# Nanobody replacements at the surface of a pyrophosphatase

The target was a pyrophosphatase, or possibly one domain of it. Its site was largely helical, with an aromatic and aliphatic patch next to charged surfaces and loops. The binder was a nanobody (VHH), numbered sequentially along its chain.

Target sequence: MTLNEMAEQIEAVANRYAQEINITRDDDWYVFKLQEELGELTQKFLMMSNRARQKGFSPEEIRRQFEDEVADTFSLVVLLARHFKVDLETAVDRKWFKYLKE

Starting nanobody: EVQLVESGGGLVQAGGSLRLSCAASGRPISRYNMGWFRQAPGKERTFVARIYAGDGITYYADSVKGRFTISRDNAKNTVYLQMNSLKPEDTAIYYCAARDNSPFYGRTMYWGQGTQVTVSS

Computed backbone of the complex, before any changes:
Amino acid sequence: MTLNEMAEQIEAVANRYAQEINITRDDDWYVFKLQEELGELTQKFLMMSNRARQKGFSPEEIRRQFEDEVADTFSLVVLLARHFKVDLETAVDRKWFKYLKE
Amino acid sequence: EVQLVESGGGLVQAGGSLRLSCAASGRPISRYNMGWFRQAPGKERTFVARIYAGDGITYYADSVKGRFTISRDNAKNTVYLQMNSLKPEDTAIYYCAARDNSPFYGRTMYWGQGTQVTVSS
Repeated sequence: MTLNEMAEQIEAVANRYAQEINITRDDDWYVFKLQEELGELTQKFLMMSNRARQKGFSPEEIRRQFEDEVADTFSLVVLLARHFKVDLETAVDRKWFKYLKE
Repeated sequence: EVQLVESGGGLVQAGGSLRLSCAASGRPISRYNMGWFRQAPGKERTFVARIYAGDGITYYADSVKGRFTISRDNAKNTVYLQMNSLKPEDTAIYYCAARDNSPFYGRTMYWGQGTQVTVSS
């Protein structure tokens, strides 16, 4: 699956939920929602490293929750990029992959 | 919002079985991580079993592994807890819970009103 194919599937999921719960995903939504998901990722990291309360979850469940937050964070970046018409592959190629030629 | 109503509790002899049901309304349970918790008199509410949205993987408290089975029927919008080999220590109010785990919703926990299970020796 290409990044573009994955982005299409992520958008389809996000659009379905937005319609079902009747929300508008304006410019602010993407930025603030990404910030929220980073907070959730941090919480799961602290739980996974035993620096926060386990809240009745097993280590396996905490690891799964951490993986889910990574997926949420990635998906929000993809959604943000799509909303603001950022071609992620082009931007990453321009900004990161130039260092492969060194 | 999802509303949850538990049923199937009652008095049962040690070694017996019960099946709890949690009927959901307002939202499809297929979108939630569903669970059962219990609260014995004077104790904190504790985790019993969980079934994850999507892949349906299950987790159990050590005290109930091998005896209890969580399942769901999306068509009936209902979650079940099959409780076998019941012990007096299983006596508690059993609560159904739903946790929204989508990126569009907060991590809100929805609770039922509870159903009493009493296991006599």

All structures and effects on binding came from computational prediction, and none was measured. Each mutant was made from the running best, initially the starting nanobody, and compared with it.

## R31L+Y52V+Y105F

With R31L+Y52V+Y105F, the binder was predicted to underperform the running best. Its R31 in CDR1 had formed a salt bridge with target E20, Y52 in CDR2 had hydrogen-bonded to target E61, and Y105 in CDR3 had rested against target Y17 and I21. The mutant could not be placed reliably, and no single replacement could be blamed.

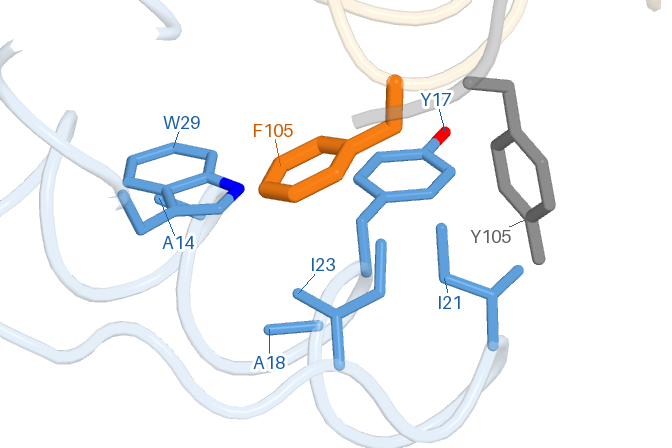
Y105F near target Y17, I21, I23 and W29, with the old side chain gray, the new one orange and target residues blue. Each close-up shows one of several predicted models, with close polar atoms joined by dashes; only those that persist from model to model count as bonds in the text.

## Y52S

Y52S: predicted binding deteriorated against the running best. The tyrosine had lain against target R64 while hydrogen-bonding to E61. Serine kept a hydroxyl but was probably too short to do either job, and no dependable binding mode emerged.

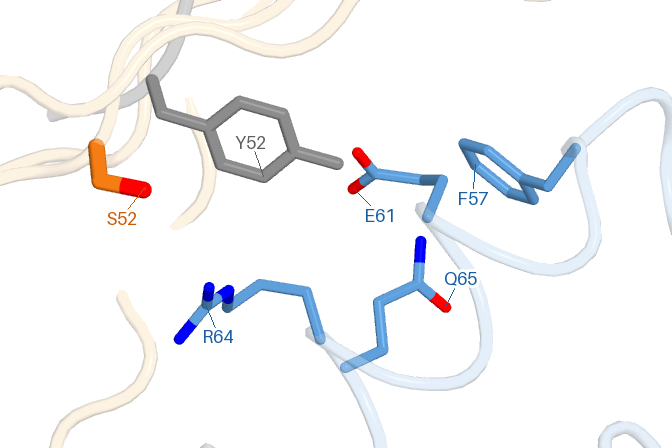
Y52S with target F57, E61, R64 and Q65.

## Y52R

Y52R undermined the modelled interaction. Arginine might in principle have paired with target E61, but it would also have put a positive charge beside target R64, where the neutral ring had been. The mutant's placement was uncertain, so this remained an inference.

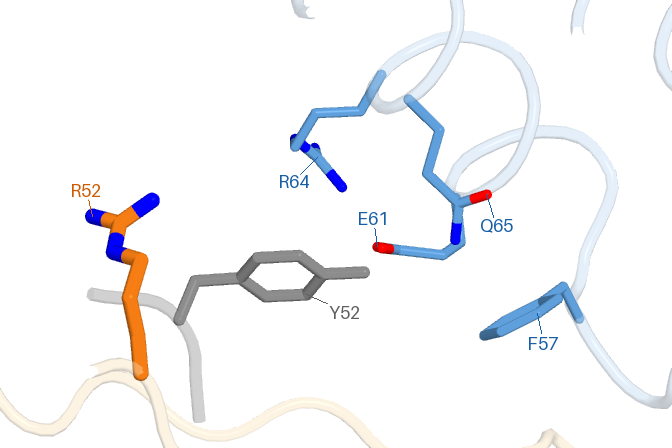
Y52R beside target E61, R64 and Q65.

## Y52P+Y59L+P103S

For Y52P+Y59L+P103S, the predicted direction of binding was downward. Both CDR2 tyrosines had contacted target E61, and the backbone of CDR3 P103 had hydrogen-bonded to target K33. No convincing complex formed. Losing Y52 could have sufficed, although the other replacements may have contributed.

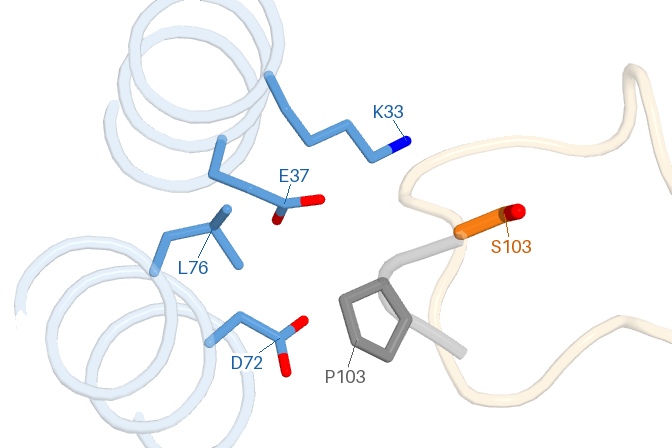
P103S, laid onto the earlier design's pose, with target K33, E37, D72 and L76.

## R31L+Y59R+P103N

Incorporating R31L+Y59R+P103N was expected to reduce affinity. It removed the charge that had paired with target E20, the ring beside target E61 and a proline that may have stiffened CDR3. The mutant had no trustworthy docked position, and these effects could not be separated.

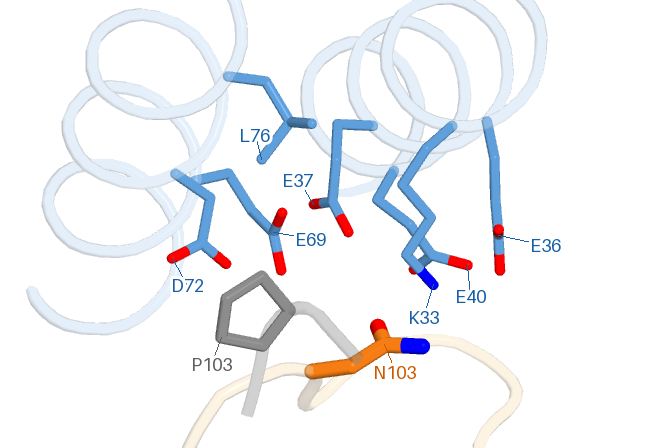
P103N, laid onto the earlier design's pose, near target K33, E36, E37 and D72.

## Y105F

Mutant Y105F showed enhanced predicted binding and became the running best. Phenylalanine kept the contacts with target Y17 and I21 and added I23 and W29, while neighbouring binder F104 gained target S75. Removing the hydroxyl may have spared the cost of burying a polar group in this greasy patch. The earlier triple mutant had evidently masked the benefit.

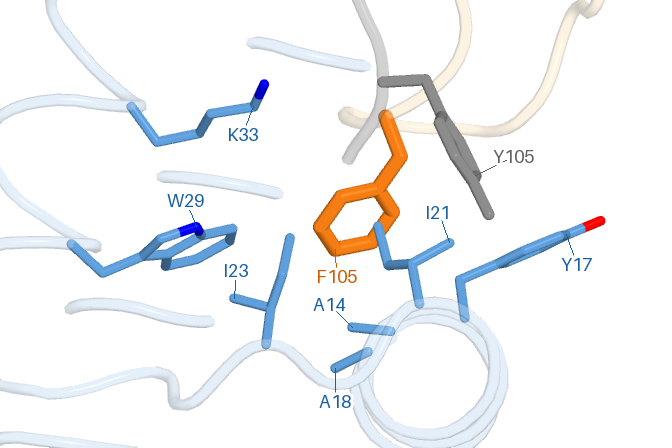
Y105F among target Y17, I21, I23 and W29.

## F105K

With F105K, the binder was predicted to perform about like the running best, so F105 stayed. Lysine only grazed target I21, giving up the ring's other contacts, and binder F104 lost target S75. The contacts did not explain this tolerance, which cautioned against attributing the previous gain to ring packing alone.

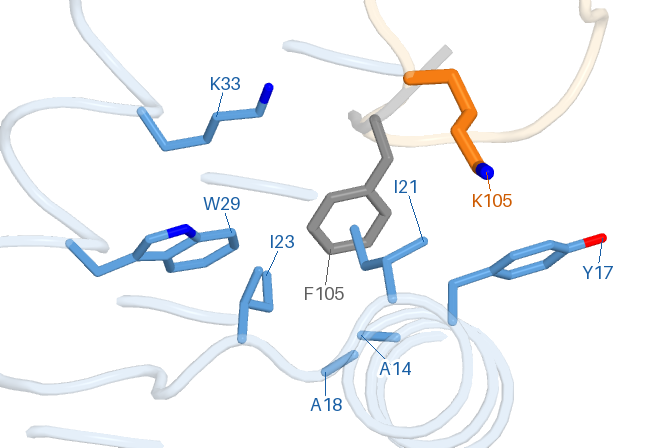
F105K with target Y17, I21, I23 and W29.

## D55W

D55W: predicted binding deteriorated sharply. The CDR2 aspartate had formed a salt bridge with target R64. Tryptophan removed the complementary charge and added considerable bulk, either of which could explain why the mutant found no reliable placement.

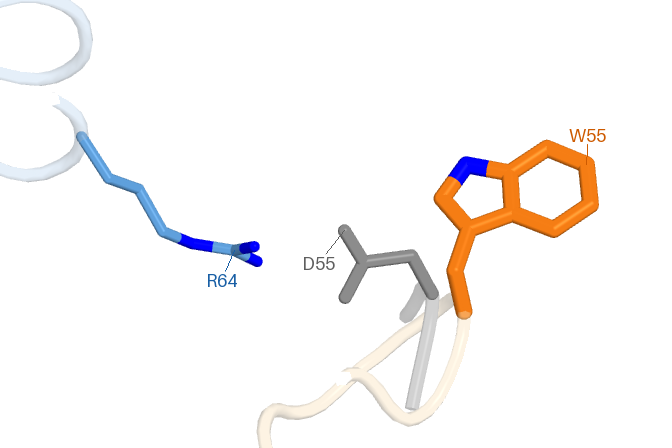
D55W, laid onto the earlier design's pose, beside target R64.

## Y52L

Y52L weakened the modelled interaction. The tyrosine had contacted target E61 and R64 and hydrogen-bonded to E61. Leucine offered nonpolar bulk without a flat face or a hydrogen-bond donor, and the binding mode became uncertain. Hydrophobicity alone seemed insufficient here.

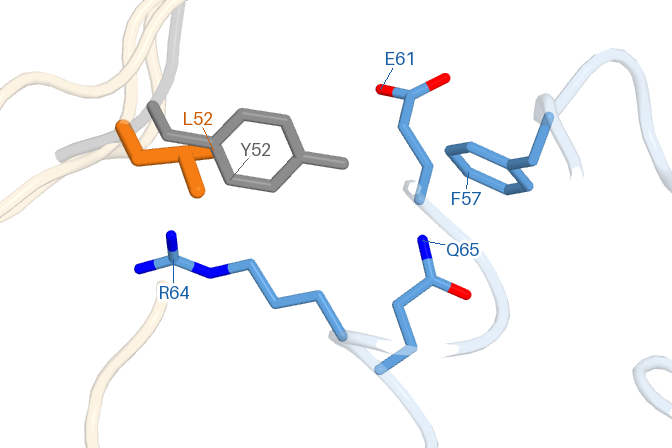
Y52L near target F57, E61, R64 and Q65.

## S102T

For S102T, predicted binding moved upward, and the mutant became the running best. Like serine, threonine at this CDR3 position rested against target Y17. Binder F105 gained target A14, while binder R107 lost its contact with target E40. The extra methyl group may have fitted the ring better or steadied the loop.

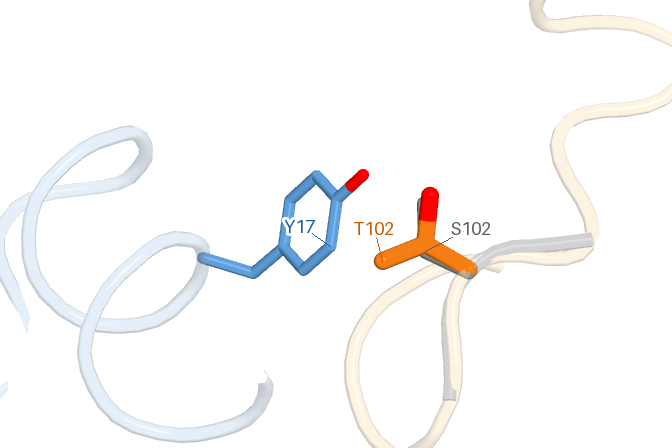
S102T beside target Y17.

## D55Y

Incorporating D55Y was expected to lower affinity. The salt bridge to target R64 disappeared, the new tyrosine made no lasting contact with the target, and binder Y52 also lost R64. Together with D55W, this suggested that a small acid suited the position better than an aromatic ring.

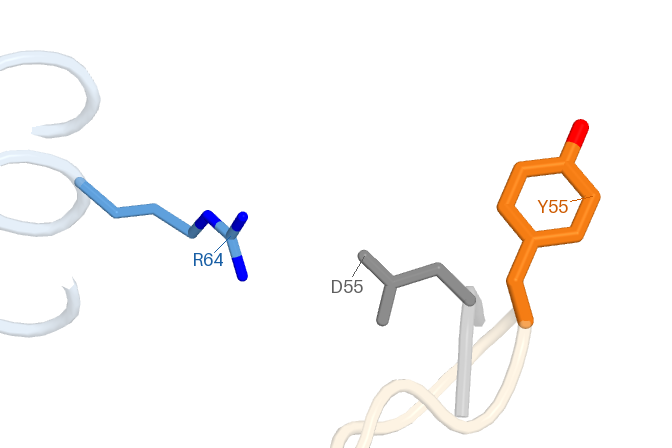
D55Y beside target R64.

## Y59F

Mutant Y59F roughly preserved predicted binding and was not carried forward. Tyrosine had contacted target E61, whereas phenylalanine lay against E60, E61 and R64. The hydroxyl appeared dispensable, and the broader contact brought no clear benefit.

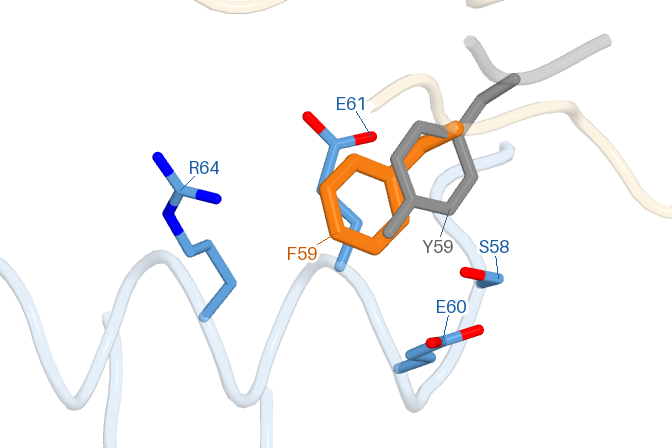
Y59F with target S58, E60, E61 and R64.

## R50H

With R50H, the binder was predicted to outperform the running best, which it replaced. At this CDR2 position, arginine had leaned on target F57 and formed a salt bridge with E61. Histidine touched both and hydrogen-bonded to E61 instead.

Nearby, binder framework residue F47 gained target F57, Y52 added a hydrogen bond to target Q65, and Y59 reached target R64. The compact ring may have let the surfaces settle closer together, outweighing the lost salt bridge.

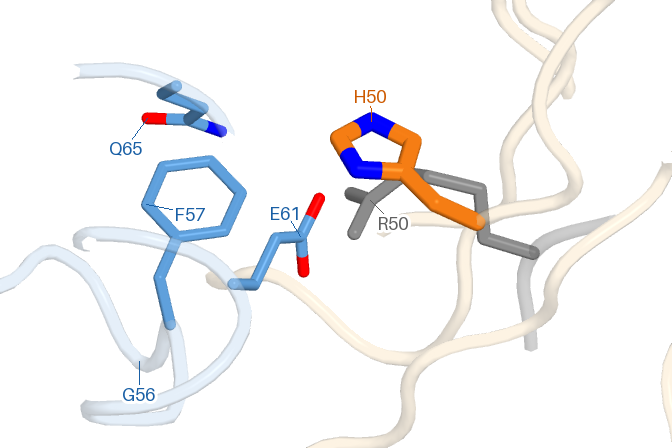
R50H near target G56, F57, E61 and Q65.

## Y52V

Y52V: predicted binding fell far below the running best. The hydrogen bonds to target E61 and Q65 vanished, valine merely brushed R64, and binder H50 lost target F57. The short, branched side chain apparently could not span the gap, and its neighbour's fit suffered too.

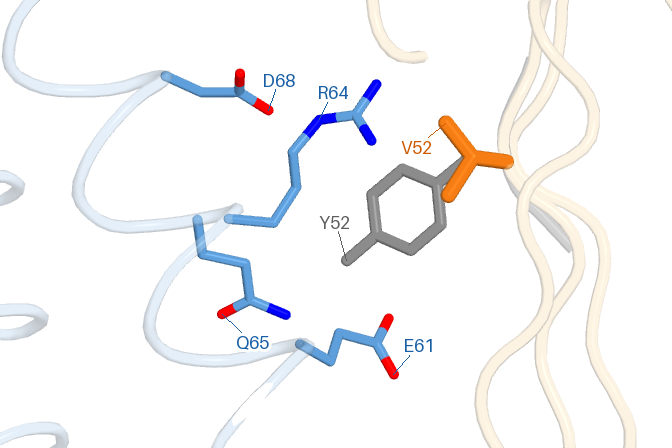
Y52V with target E61, R64, Q65 and D68.

## G56D+T102V+R107N

G56D+T102V+R107N reinforced the modelled interaction, and all three replacements entered the running best. Binder position 56 in CDR2 made no persistent target contact before or after. Valine kept threonine's contact with target Y17, and binder F105 gained target R25.

By this stage, CDR3 R107 had formed salt bridges with target E36 and E37 but sat near the like-charged K33. Asparagine gave up all of these interactions. Relief of repulsion or a less polar surface against Y17 might have helped, but no replacement was tested alone.

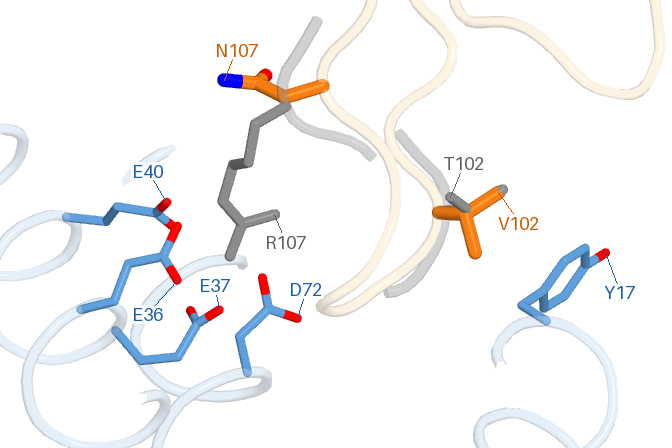
R107N and T102V with target Y17, E36, E37 and E40.

## V102R+P103R+F104W

For V102R+P103R+F104W, the predicted trend in binding was downward. In CDR3, R102 kept target Y17 and added a salt bridge to E20. R103 paired with target E69, where proline had only skimmed D72.

Binder F104 had been nestled among target W29, E37, D72, S75, L76 and L79. Of these, tryptophan kept only D72 and L76, although it added V13 and retained the backbone hydrogen bond to K33. Poorer packing or a more flexible loop may have outweighed the new salt bridges, but the causes could not be separated.

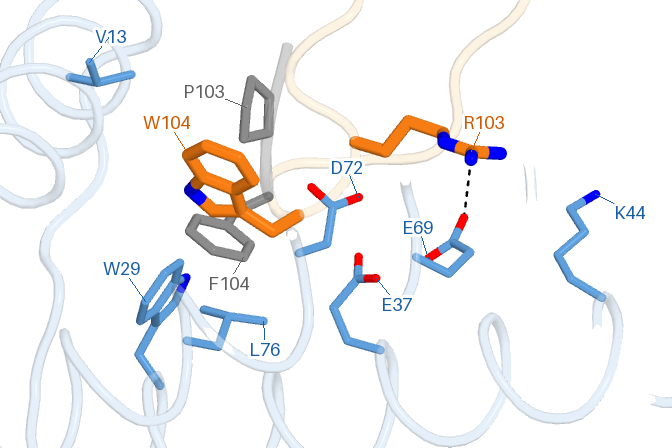
F104W and P103R near target V13, W29, E69, D72 and L76.

## The resulting design

The best design overall came from the G56D+T102V+R107N mutant and carried R50H+G56D+S102V+Y105F+R107N relative to the start. Its predicted binding was far better than that of the starting nanobody, and its interface was modelled with confidence.

Final nanobody: EVQLVESGGGLVQAGGSLRLSCAASGRPISRYNMGWFRQAPGKERTFVAHIYAGDDITYYADSVKGRFTISRDNAKNTVYLQMNSLKPEDTAIYYCAARDNVPFFGNTMYWGQGTQVTVSS

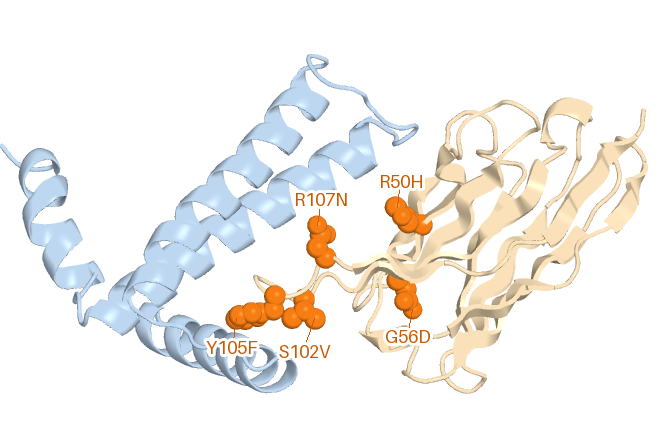
The whole final complex, with the target pale blue, the binder pale orange and side chains that differ from the start as orange spheres.

## What the predictions favored for this target

In CDR2, the predictions favored tyrosine at binder position 52, with its ring against target R64 and its hydroxyl reaching E61. They also favored aspartate at 55 to pair with R64, and histidine over arginine at 50, against target F57 and E61. Either tyrosine or phenylalanine served at 59.

In CDR3, the preferred design held binder F104 among target W29, L76 and L79, and F105 against the patch around target Y17, I21 and I23. Phenylalanine beat tyrosine at 105, although lysine was tolerated. A small branched residue suited 102, beside target Y17. In CDR1, R27 and R31 both paired with target E20, though neither was tested alone.

The predictions argued most clearly against replacing binder Y52 with small, aliphatic or positively charged residues, and against bulky aromatics at 55. They also discouraged enlarging F104 while adding arginines beside it, since extra salt bridges did not guarantee better predicted binding.